# Mutating a minibinder against a Streptomyces DUF2914 protein

The starting design is a 66-residue minibinder that rests a sheet and a helix against a DUF2914 domain-containing protein from Streptomyces.

Target sequence: MRRRTGGLITTGDGTVVMLAEQRPGADGQWRISARTQAGRQIAEVRFRLCEDCAVGRIQGIWVDELWRREGIGHELLRGAIAVGDGFRWTTTLQSSMGRRFFVATGATEGVELLHGRPLCAHMMGRWGRAWARRAAA

Starting binder: RRPFYLHARLRVRYRDDDGNLVDEDVIVEFDSATGGLDVDFIDSDFAEDPDSAQPAVFDALARVLQ

Folding the sequences together gives this model.
Amino acid sequence: MRRRTGGLITTGDGTVVMLAEQRPGADGQWRISARTQAGRQIAEVRFRLCEDCAVGRIQGIWVDELWRREGIGHELLRGAIAVGDGFRWTTTLQSSMGRRFFVATGATEGVELLHGRPLCAHMMGRWGRAWARRAAA
Amino acid sequence: RRPFYLHARLRVRYRDDDGNLVDEDVIVEFDSATGGLDVDFIDSDFAEDPDSAQPAVFDALARVLQ
Repeated sequence: MRRRTGGLITTGDGTVVMLAEQRPGADGQWRISARTQAGRQIAEVRFRLCEDCAVGRIQGIWVDELWRREGIGHELLRGAIAVGDGFRWTTTLQSSMGRRFFVATGATEGVELLHGRPLCAHMMGRWGRAWARRAAA
Repeated sequence: RRPFYLHARLRVRYRDDDGNLVDEDVIVEFDSATGGLDVDFIDSDFAEDPDSAQPAVFDALARVLQ
């Protein structure tokens, strides 16, 4: 059971159920999964939010090959943008195919989905601090 | 030197807390200007990033940065 509030997100065709979940531990990590009526997961977007900087970062997105022409990827990004309403968005580095998807979807949603933007310091976490200590002499 | 931004897909091997050998890919993004570090275990989506993996990830990252 989730410890934080999440939402049920319905697709436009009604055959796929989307669920937005914040991970336990509350470090700003989220996912939205898409499942068939039978419960099989067929798509997902993973993203991170920094409330202090009002920045969201898409960490990854995938859609099952058999479901790709159903607009599910777009609905996942729309859901992520809604969770981080009003945030600036970045992505991880994009393949050329992924870039076309993010550019097109961003244009439709009125949000720039930029890649290569700096990570804010609040996304450092304990691993980032550990890495910094290791790098120091 | 000059600030840089790294995106790397790294193969890591480590032994988890139960003693099982794990061999998987991770995505590492590092921003030298801010110290931001983001690690994504592609095959272990909702597990916390295991501390047992940290030495392997840091060793792989150090090799890429040298």

The binder's second and third strands present Glu29, Asp38 and Asp40 to Arg57, Arg48 and Arg46 on the target's strands. Its helix lies against a target helix, with Val57, Phe58, Leu61 and Leu65 gathered around the target's Trp127 and Trp131. Between the binder's third strand and helix, a loop carrying Phe46 reaches toward the target's Arg23 and Arg31.

All structures and changes in binding here come from computation, and none has been measured. Each mutant is built from, and compared with, the best design so far, which I call the working design.

## L21V and D49S

The binder's Leu21, on the second strand, has no steady target contact, while Asp49, in the loop, lies against the target's Trp127. Together the mutations give a large predicted gain, and this becomes the working design.

Val21 also stays clear of the target, and Ser49 only grazes its Pro24 and Gly25. The binder's Asp45 no longer sits near the like-charged target Glu44, and Val39 gains a backbone hydrogen bond to the target's Arg48. A resettled loop is a plausible cause, but neither mutation is tested alone.

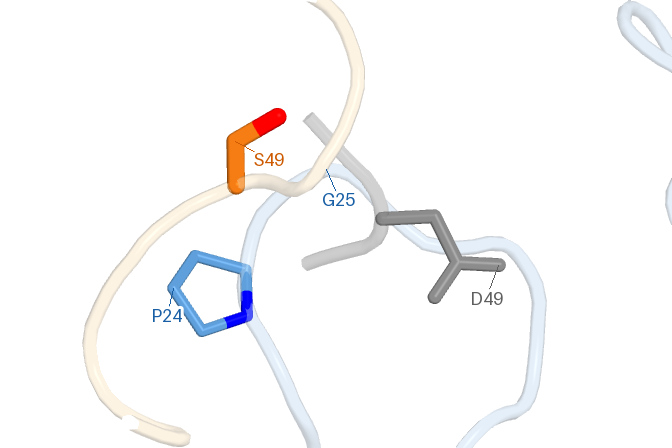
D49S near the target's Pro24 and Gly25, with the old binder laid onto the new pose; old side chains are gray, new ones orange and target residues blue. Only one of the repeated predictions is pictured each time, with dashes for its possible hydrogen bonds; the text follows the consensus of the predictions, so the two can differ.

## P55I

Pro55, in the binder's helix, only brushes the target's Arg134. The mutant is expected to be a much weaker binder.

Ile55 finds no lasting contact, and the pose shifts. The binder's Asp31 and Thr34 lose their hydrogen bonds to the backbone of target Leu119, despite new contacts with target Arg23 elsewhere. The proline may matter for shaping the helix.

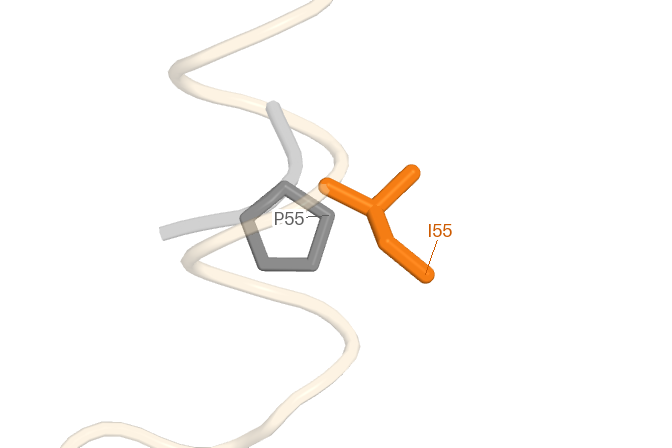
P55I, with no target residue near enough to draw.

## I42G and F58I

The binder's loop residue Ile42 rests on the target's Arg46, and its helical Phe58 covers the target's Trp127, Ala130, Trp131 and Arg134. The predicted loss is large.

No reliable pose emerges, so there are no new contacts to read. Glycine could loosen the loop, and a β-branched isoleucine could sit poorly in the helix, but the effects cannot be separated.

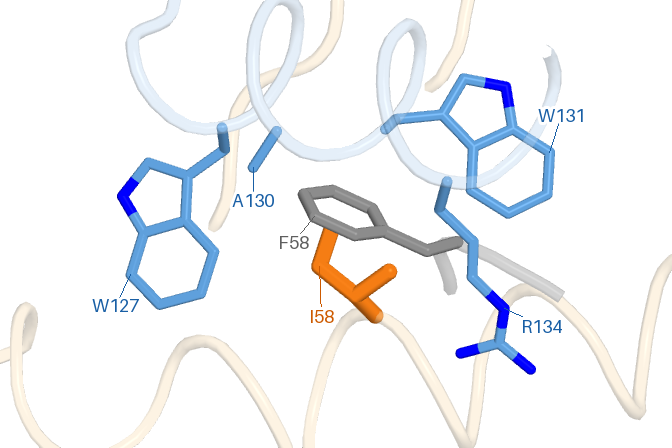
F58I with the target's Trp127, Ala130, Trp131 and Arg134.

## L61M

Leu61, on the binder's helix, packs against the target's Trp131. With methionine there, the design is expected to be a far weaker binder.

Met61 still touches that tryptophan, but the third strand rearranges: the backbone hydrogen bond to target Arg48 passes from the binder's Val39 to Leu37. Perhaps leucine's compact shape sets the spacing here better than a long, flexible chain.

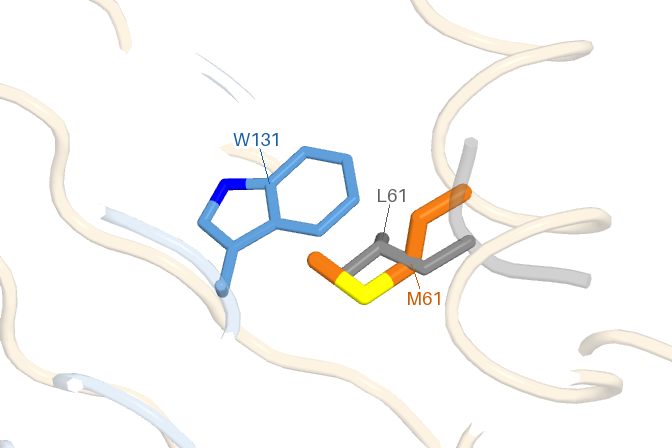
L61M beside the target's Trp131.

## F46Y

The binder's Phe46 nestles among the target's Glu21, Gln22, Arg23, Gln29, Trp30 and Arg31. Adding a hydroxyl brings a large predicted loss.

Tyr46 leaves this pocket and only skims the target's Arg46. The binder's Phe41, Ser44 and Pro50 all lose hold of target Arg23, though Glu48 forms a salt bridge with it. The pocket seems to suit a plain hydrophobic ring.

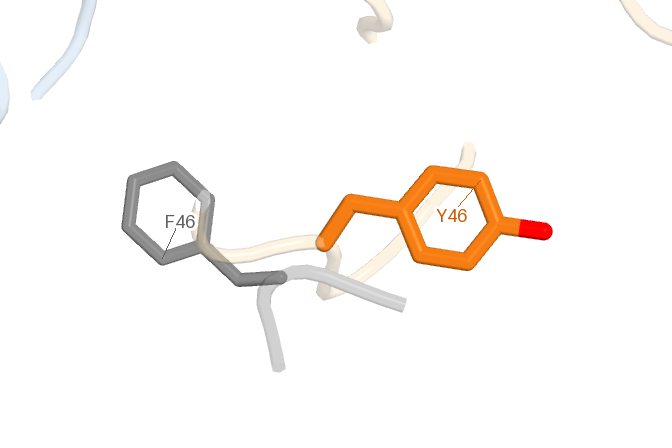
F46Y with the old binder laid onto the new pose and no target residue close enough to show.

## F58L

Here Phe58, the binder's helical contact with target Trp127, Ala130, Trp131 and Arg134, is mutated alone. Predicted binding is about unchanged, and the working design keeps phenylalanine.

Leu58 holds on to Ala130 and Trp131, and the binder's Ala62 now reaches Trp131 too. An aromatic ring is apparently optional here, so its absence alone is unlikely to explain the I42G and F58I result.

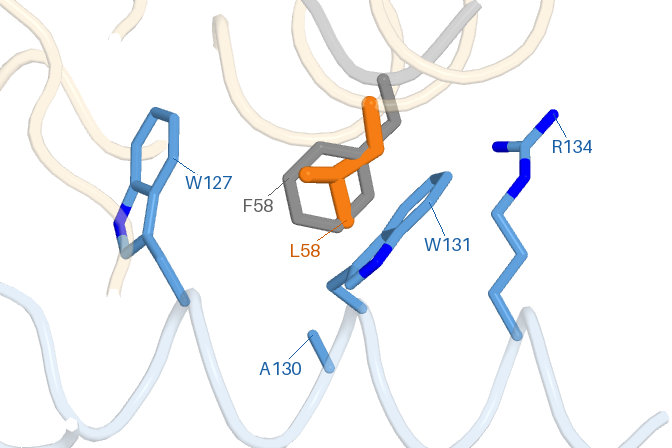
F58L with the target's Trp127, Ala130, Trp131 and Arg134.

## E48P and P50Y

Both binder loop residues engage the target's Arg23, Glu48 through a backbone hydrogen bond and Pro50 through packing. This mutant is expected to be a much weaker binder.

Pro48 makes no steady contact, and Tyr50 barely reaches the target's Gln29 and Trp127. The binder's Phe41 and Ser44 also let go of Arg23. Moving the proline probably reshapes the loop, though either mutation could be responsible.

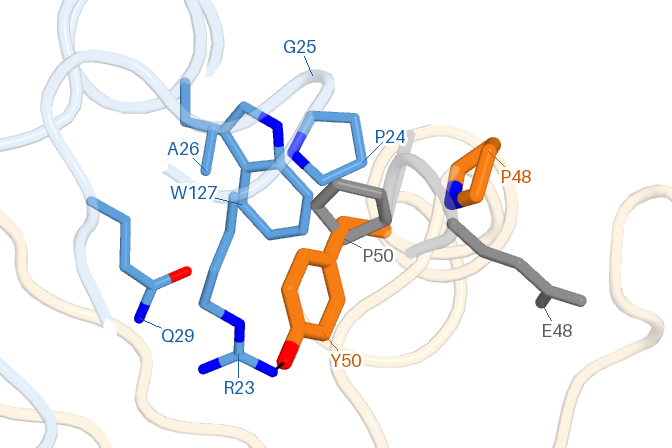
E48P and P50Y near the target's Arg23, Pro24, Gly25, Gln29 and Trp127.

## D38T

Asp38, on the binder's third strand, forms salt bridges with the target's Arg48 and Arg57, hydrogen-bonds to Gln59 and packs against Leu119 and Met123. Threonine produces a large predicted loss.

Of these contacts, Thr38 retains only the one with Leu119. The likely cost is a well-placed carboxylate, since a neutral hydroxyl cannot pair with the arginines in the same way.

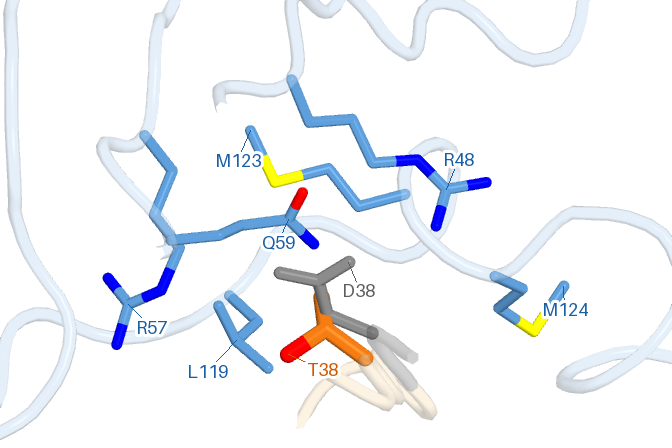
D38T among the target's Arg48, Arg57, Gln59, Leu119 and Met123.

## T34R and D38W

The binder's loop residue Thr34 touches target Pro118 and hydrogen-bonds to the backbone of Leu119, while Asp38 bridges target Arg48 and Arg57. The result is expected to be a far weaker binder.

The model cannot place it with confidence. Tryptophan removes the carboxylate and adds bulk, and arginine brings positive charge toward an already basic surface. Either could be enough.

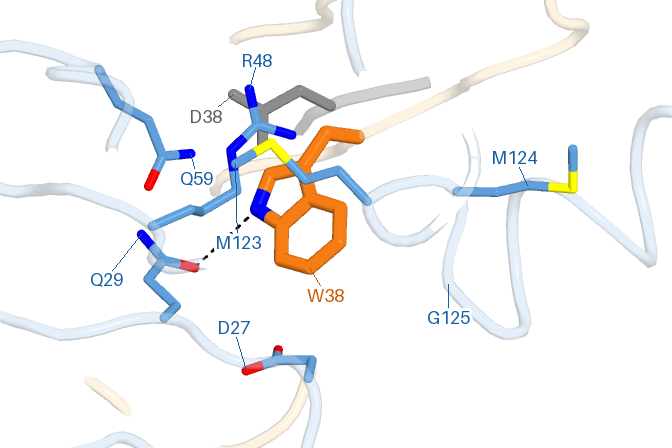
D38W with target residues including Arg48, Gln59, Met123 and Met124.

## P50G

The binder's Pro50 leans on the target's Arg23 from the loop. A large predicted loss follows its replacement with glycine.

Gly50 makes only glancing contact with target Gly25 and Trp127. The binder's Phe41 loses target Arg23, and Phe46 loses target Glu21 and Gln22. As with E48P and P50Y, the disturbance spreads along the loop, suggesting that this proline helps position its neighbours.

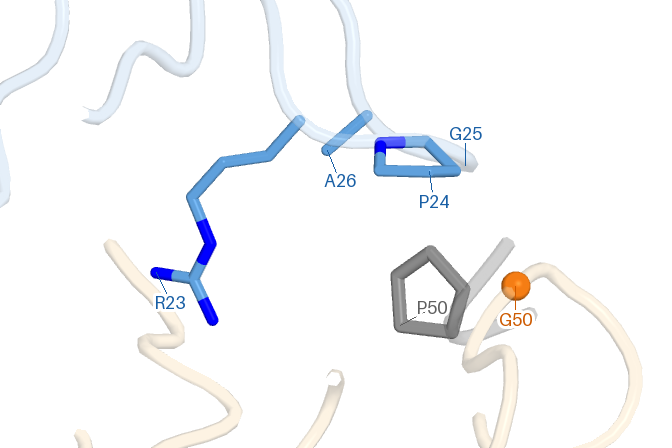
P50G near the target's Arg23, Pro24, Gly25 and Ala26.

## L37M

Leu37, on the binder's third strand, sits against the target's Trp127, Gly128 and Trp131. The methionine mutant is expected to be a much weaker binder.

Met37 keeps this packing and adds backbone hydrogen bonds to target Arg48 and Met123. However, the binder's Val39 loses its own bond to Arg48 and its contact with target Met124. L61M causes a similar exchange, so the strand may be slipping into a less favourable position.

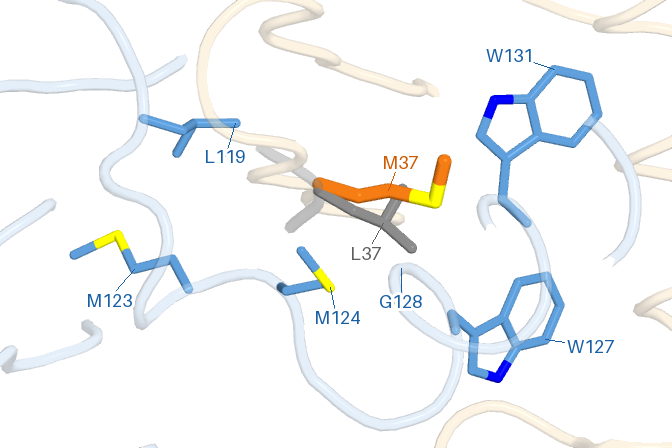
L37M with the target's Met123, Met124, Trp127, Gly128 and Trp131.

## E29F and A47T

Glu29, on the binder's second strand, pairs with the target's Arg57 and touches Thr92; the binder's loop residue Ala47 just grazes target Pro24. The pair gives a large predicted loss.

There is no dependable pose to inspect. The missing salt bridge is the obvious suspect, but threonine might also disturb the loop.

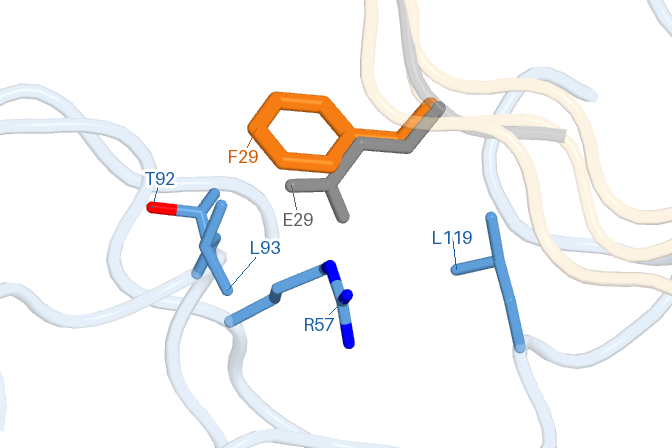
E29F laid onto the earlier design's pose, with the target's Arg57, Thr92, Leu93 and Leu119.

## F46D

The binder's Phe46, in its pocket by the target's Arg23, Trp30 and Arg31, becomes aspartate. Expect a far weaker binder from this prediction.

Asp46 makes only a backbone hydrogen bond to Arg23, with no salt bridge to either arginine. Taken with F46Y, this suggests that the pocket rewards a fitted nonpolar ring, even though charged residues line it.

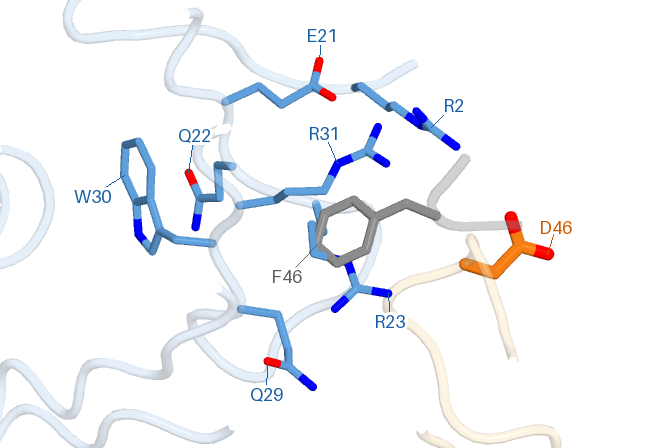
F46D with target residues including Glu21, Gln22, Arg23, Gln29, Trp30 and Arg31.

## I42P

Ile42, in the loop after the binder's third strand, packs against the target's Arg46. With proline, the mutant is expected to be a stronger binder, and it becomes the working design, carrying L21V and D49S along.

Pro42 itself hardly touches target Glu44 and Arg46. Elsewhere, the binder's Tyr5 reaches target His115, Glu29 hydrogen-bonds to the backbone of target Leu93, and Pro50 meets target Trp127, though Phe41 leaves target Arg23. Proline restricts the backbone, so the benefit may come from loop shape.

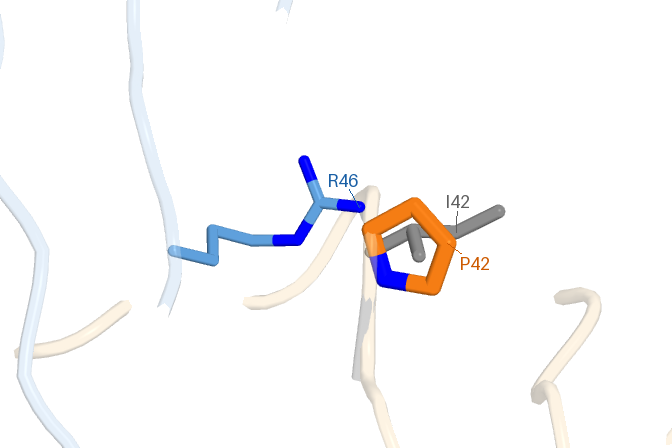
I42P beside the target's Arg46.

## Q54Y

Gln54, in the binder's helix, lies against the target's Trp127. Tyrosine leads to a large predicted loss.

Tyr54 touches both Trp127 and Met124, but the binder's Leu37 loses its backbone hydrogen bond to Met124. The binder's Tyr5 and Thr34 also part from target His115 and Pro118. The larger side chain may nudge the binder out of position.

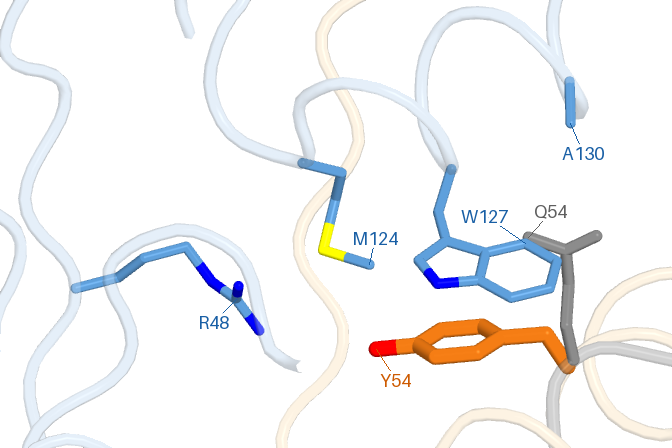
Q54Y with the target's Arg48, Met124, Trp127 and Ala130.

## D38E

The binder's Asp38 ties together the target's Arg48, Arg57 and Gln59, and glutamate offers the same charge one carbon farther out. The mutant is expected to be a much weaker binder.

Glu38 pairs with Arg57 alone, giving up Arg48, Gln59 and the packing against target Leu119 and Met123. Alongside D38T, this implies that the site needs both aspartate's charge and its short reach.

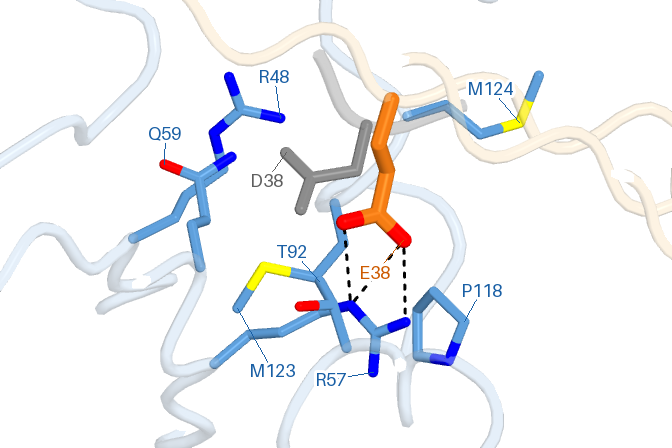
D38E with target residues including Arg48, Arg57, Gln59 and Met123.

## F46N and L61D

The binder's Phe46 fills the pocket by target Arg23 and Trp30, and Leu61 rests on target Trp131. Making both polar gives a large predicted loss.

No convincing pose is found. Each mutation removes hydrophobic packing at a position already sensitive to change, so both may contribute.

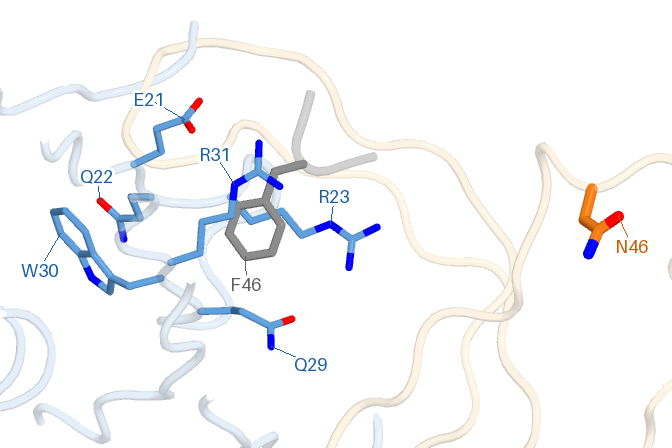
F46N laid onto the earlier design's pose, with target residues including Arg23, Gln29, Trp30 and Arg31.

## Q54Y and A62L

On the binder's helix, Gln54 touches the target's Trp127 and Ala62 touches Trp131. Enlarging both is expected to make a far weaker binder.

Tyr54 now meets target Arg126, Trp127 and Ala130, and Leu62 stays on Trp131, but the binder's Tyr5 and Thr34 again lose target His115 and Pro118. Q54Y alone already carries a large predicted loss, so we learn only that A62L does not rescue it.

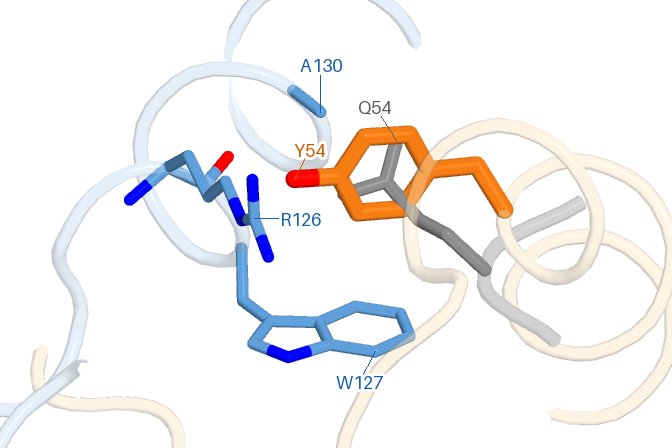
Q54Y with the target's Arg126, Trp127 and Ala130.

## P42E

Pro42, in the binder's loop, lightly touches the target's Glu44 and Arg46. Glutamate gives a predicted loss, milder than the others here.

Glu42 does form a salt bridge with Arg46. However, the binder's Tyr5 loses target His115 and Glu29 loses target Leu93, both contacts that arrived with proline. Backbone restraint seems to be worth more here than an extra charge pair.

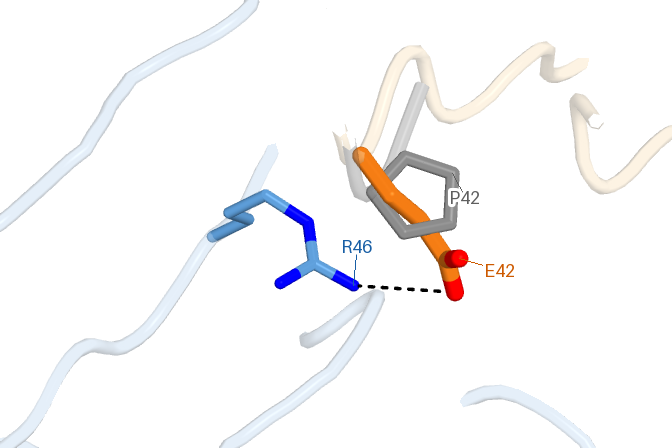
P42E beside the target's Arg46.

## The final design

The best design carries L21V, I42P and D49S. It has a confidently modelled interface and is expected to be a much stronger binder than the start.

Final binder: RRPFYLHARLRVRYRDDDGNVVDEDVIVEFDSATGGLDVDFPDSDFAESPDSAQPAVFDALARVLQ

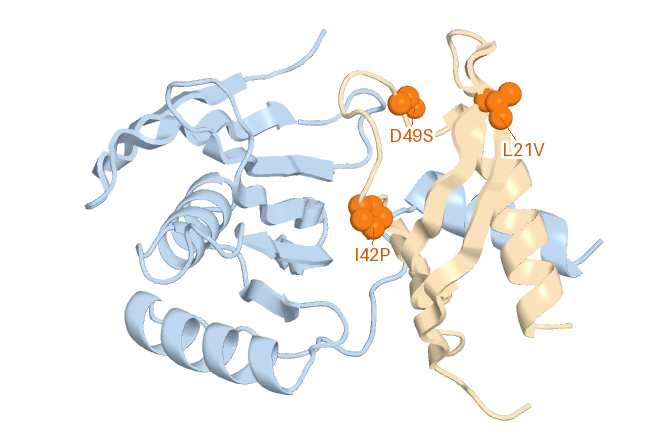
The final complex, with the target pale blue, the binder pale orange and side chains that differ from the start as orange spheres.

## What this target wants

Against the target's basic strands, the predictions favor precisely placed acids. Binder position 38 needs aspartate to reach Arg48, Arg57 and Gln59 together. Glu29 and Asp40 also pair with target arginines, although neither is tested alone. Nearby, the binder's Asp31 and Thr34 hold the backbone of target Leu119.

Around the target's Trp127 and Trp131, the predictions favor fitted hydrophobic side chains: leucine over methionine at binder positions 37 and 61, and phenylalanine or leucine at 58. Glutamine suits position 54 better than tyrosine.

The pocket by the target's Arg23, Trp30 and Arg31 prefers phenylalanine at binder position 46. Prolines at 42, 50 and 55 are favored, probably for their effect on the backbone, and Val21 and Ser49 are supported as a pair.

Avoid polar groups at position 46, a longer or neutral side chain at 38, and judging a mutation by its own new contacts. Several mutants here add packing, a hydrogen bond or a salt bridge, yet show a predicted loss as contacts elsewhere come apart.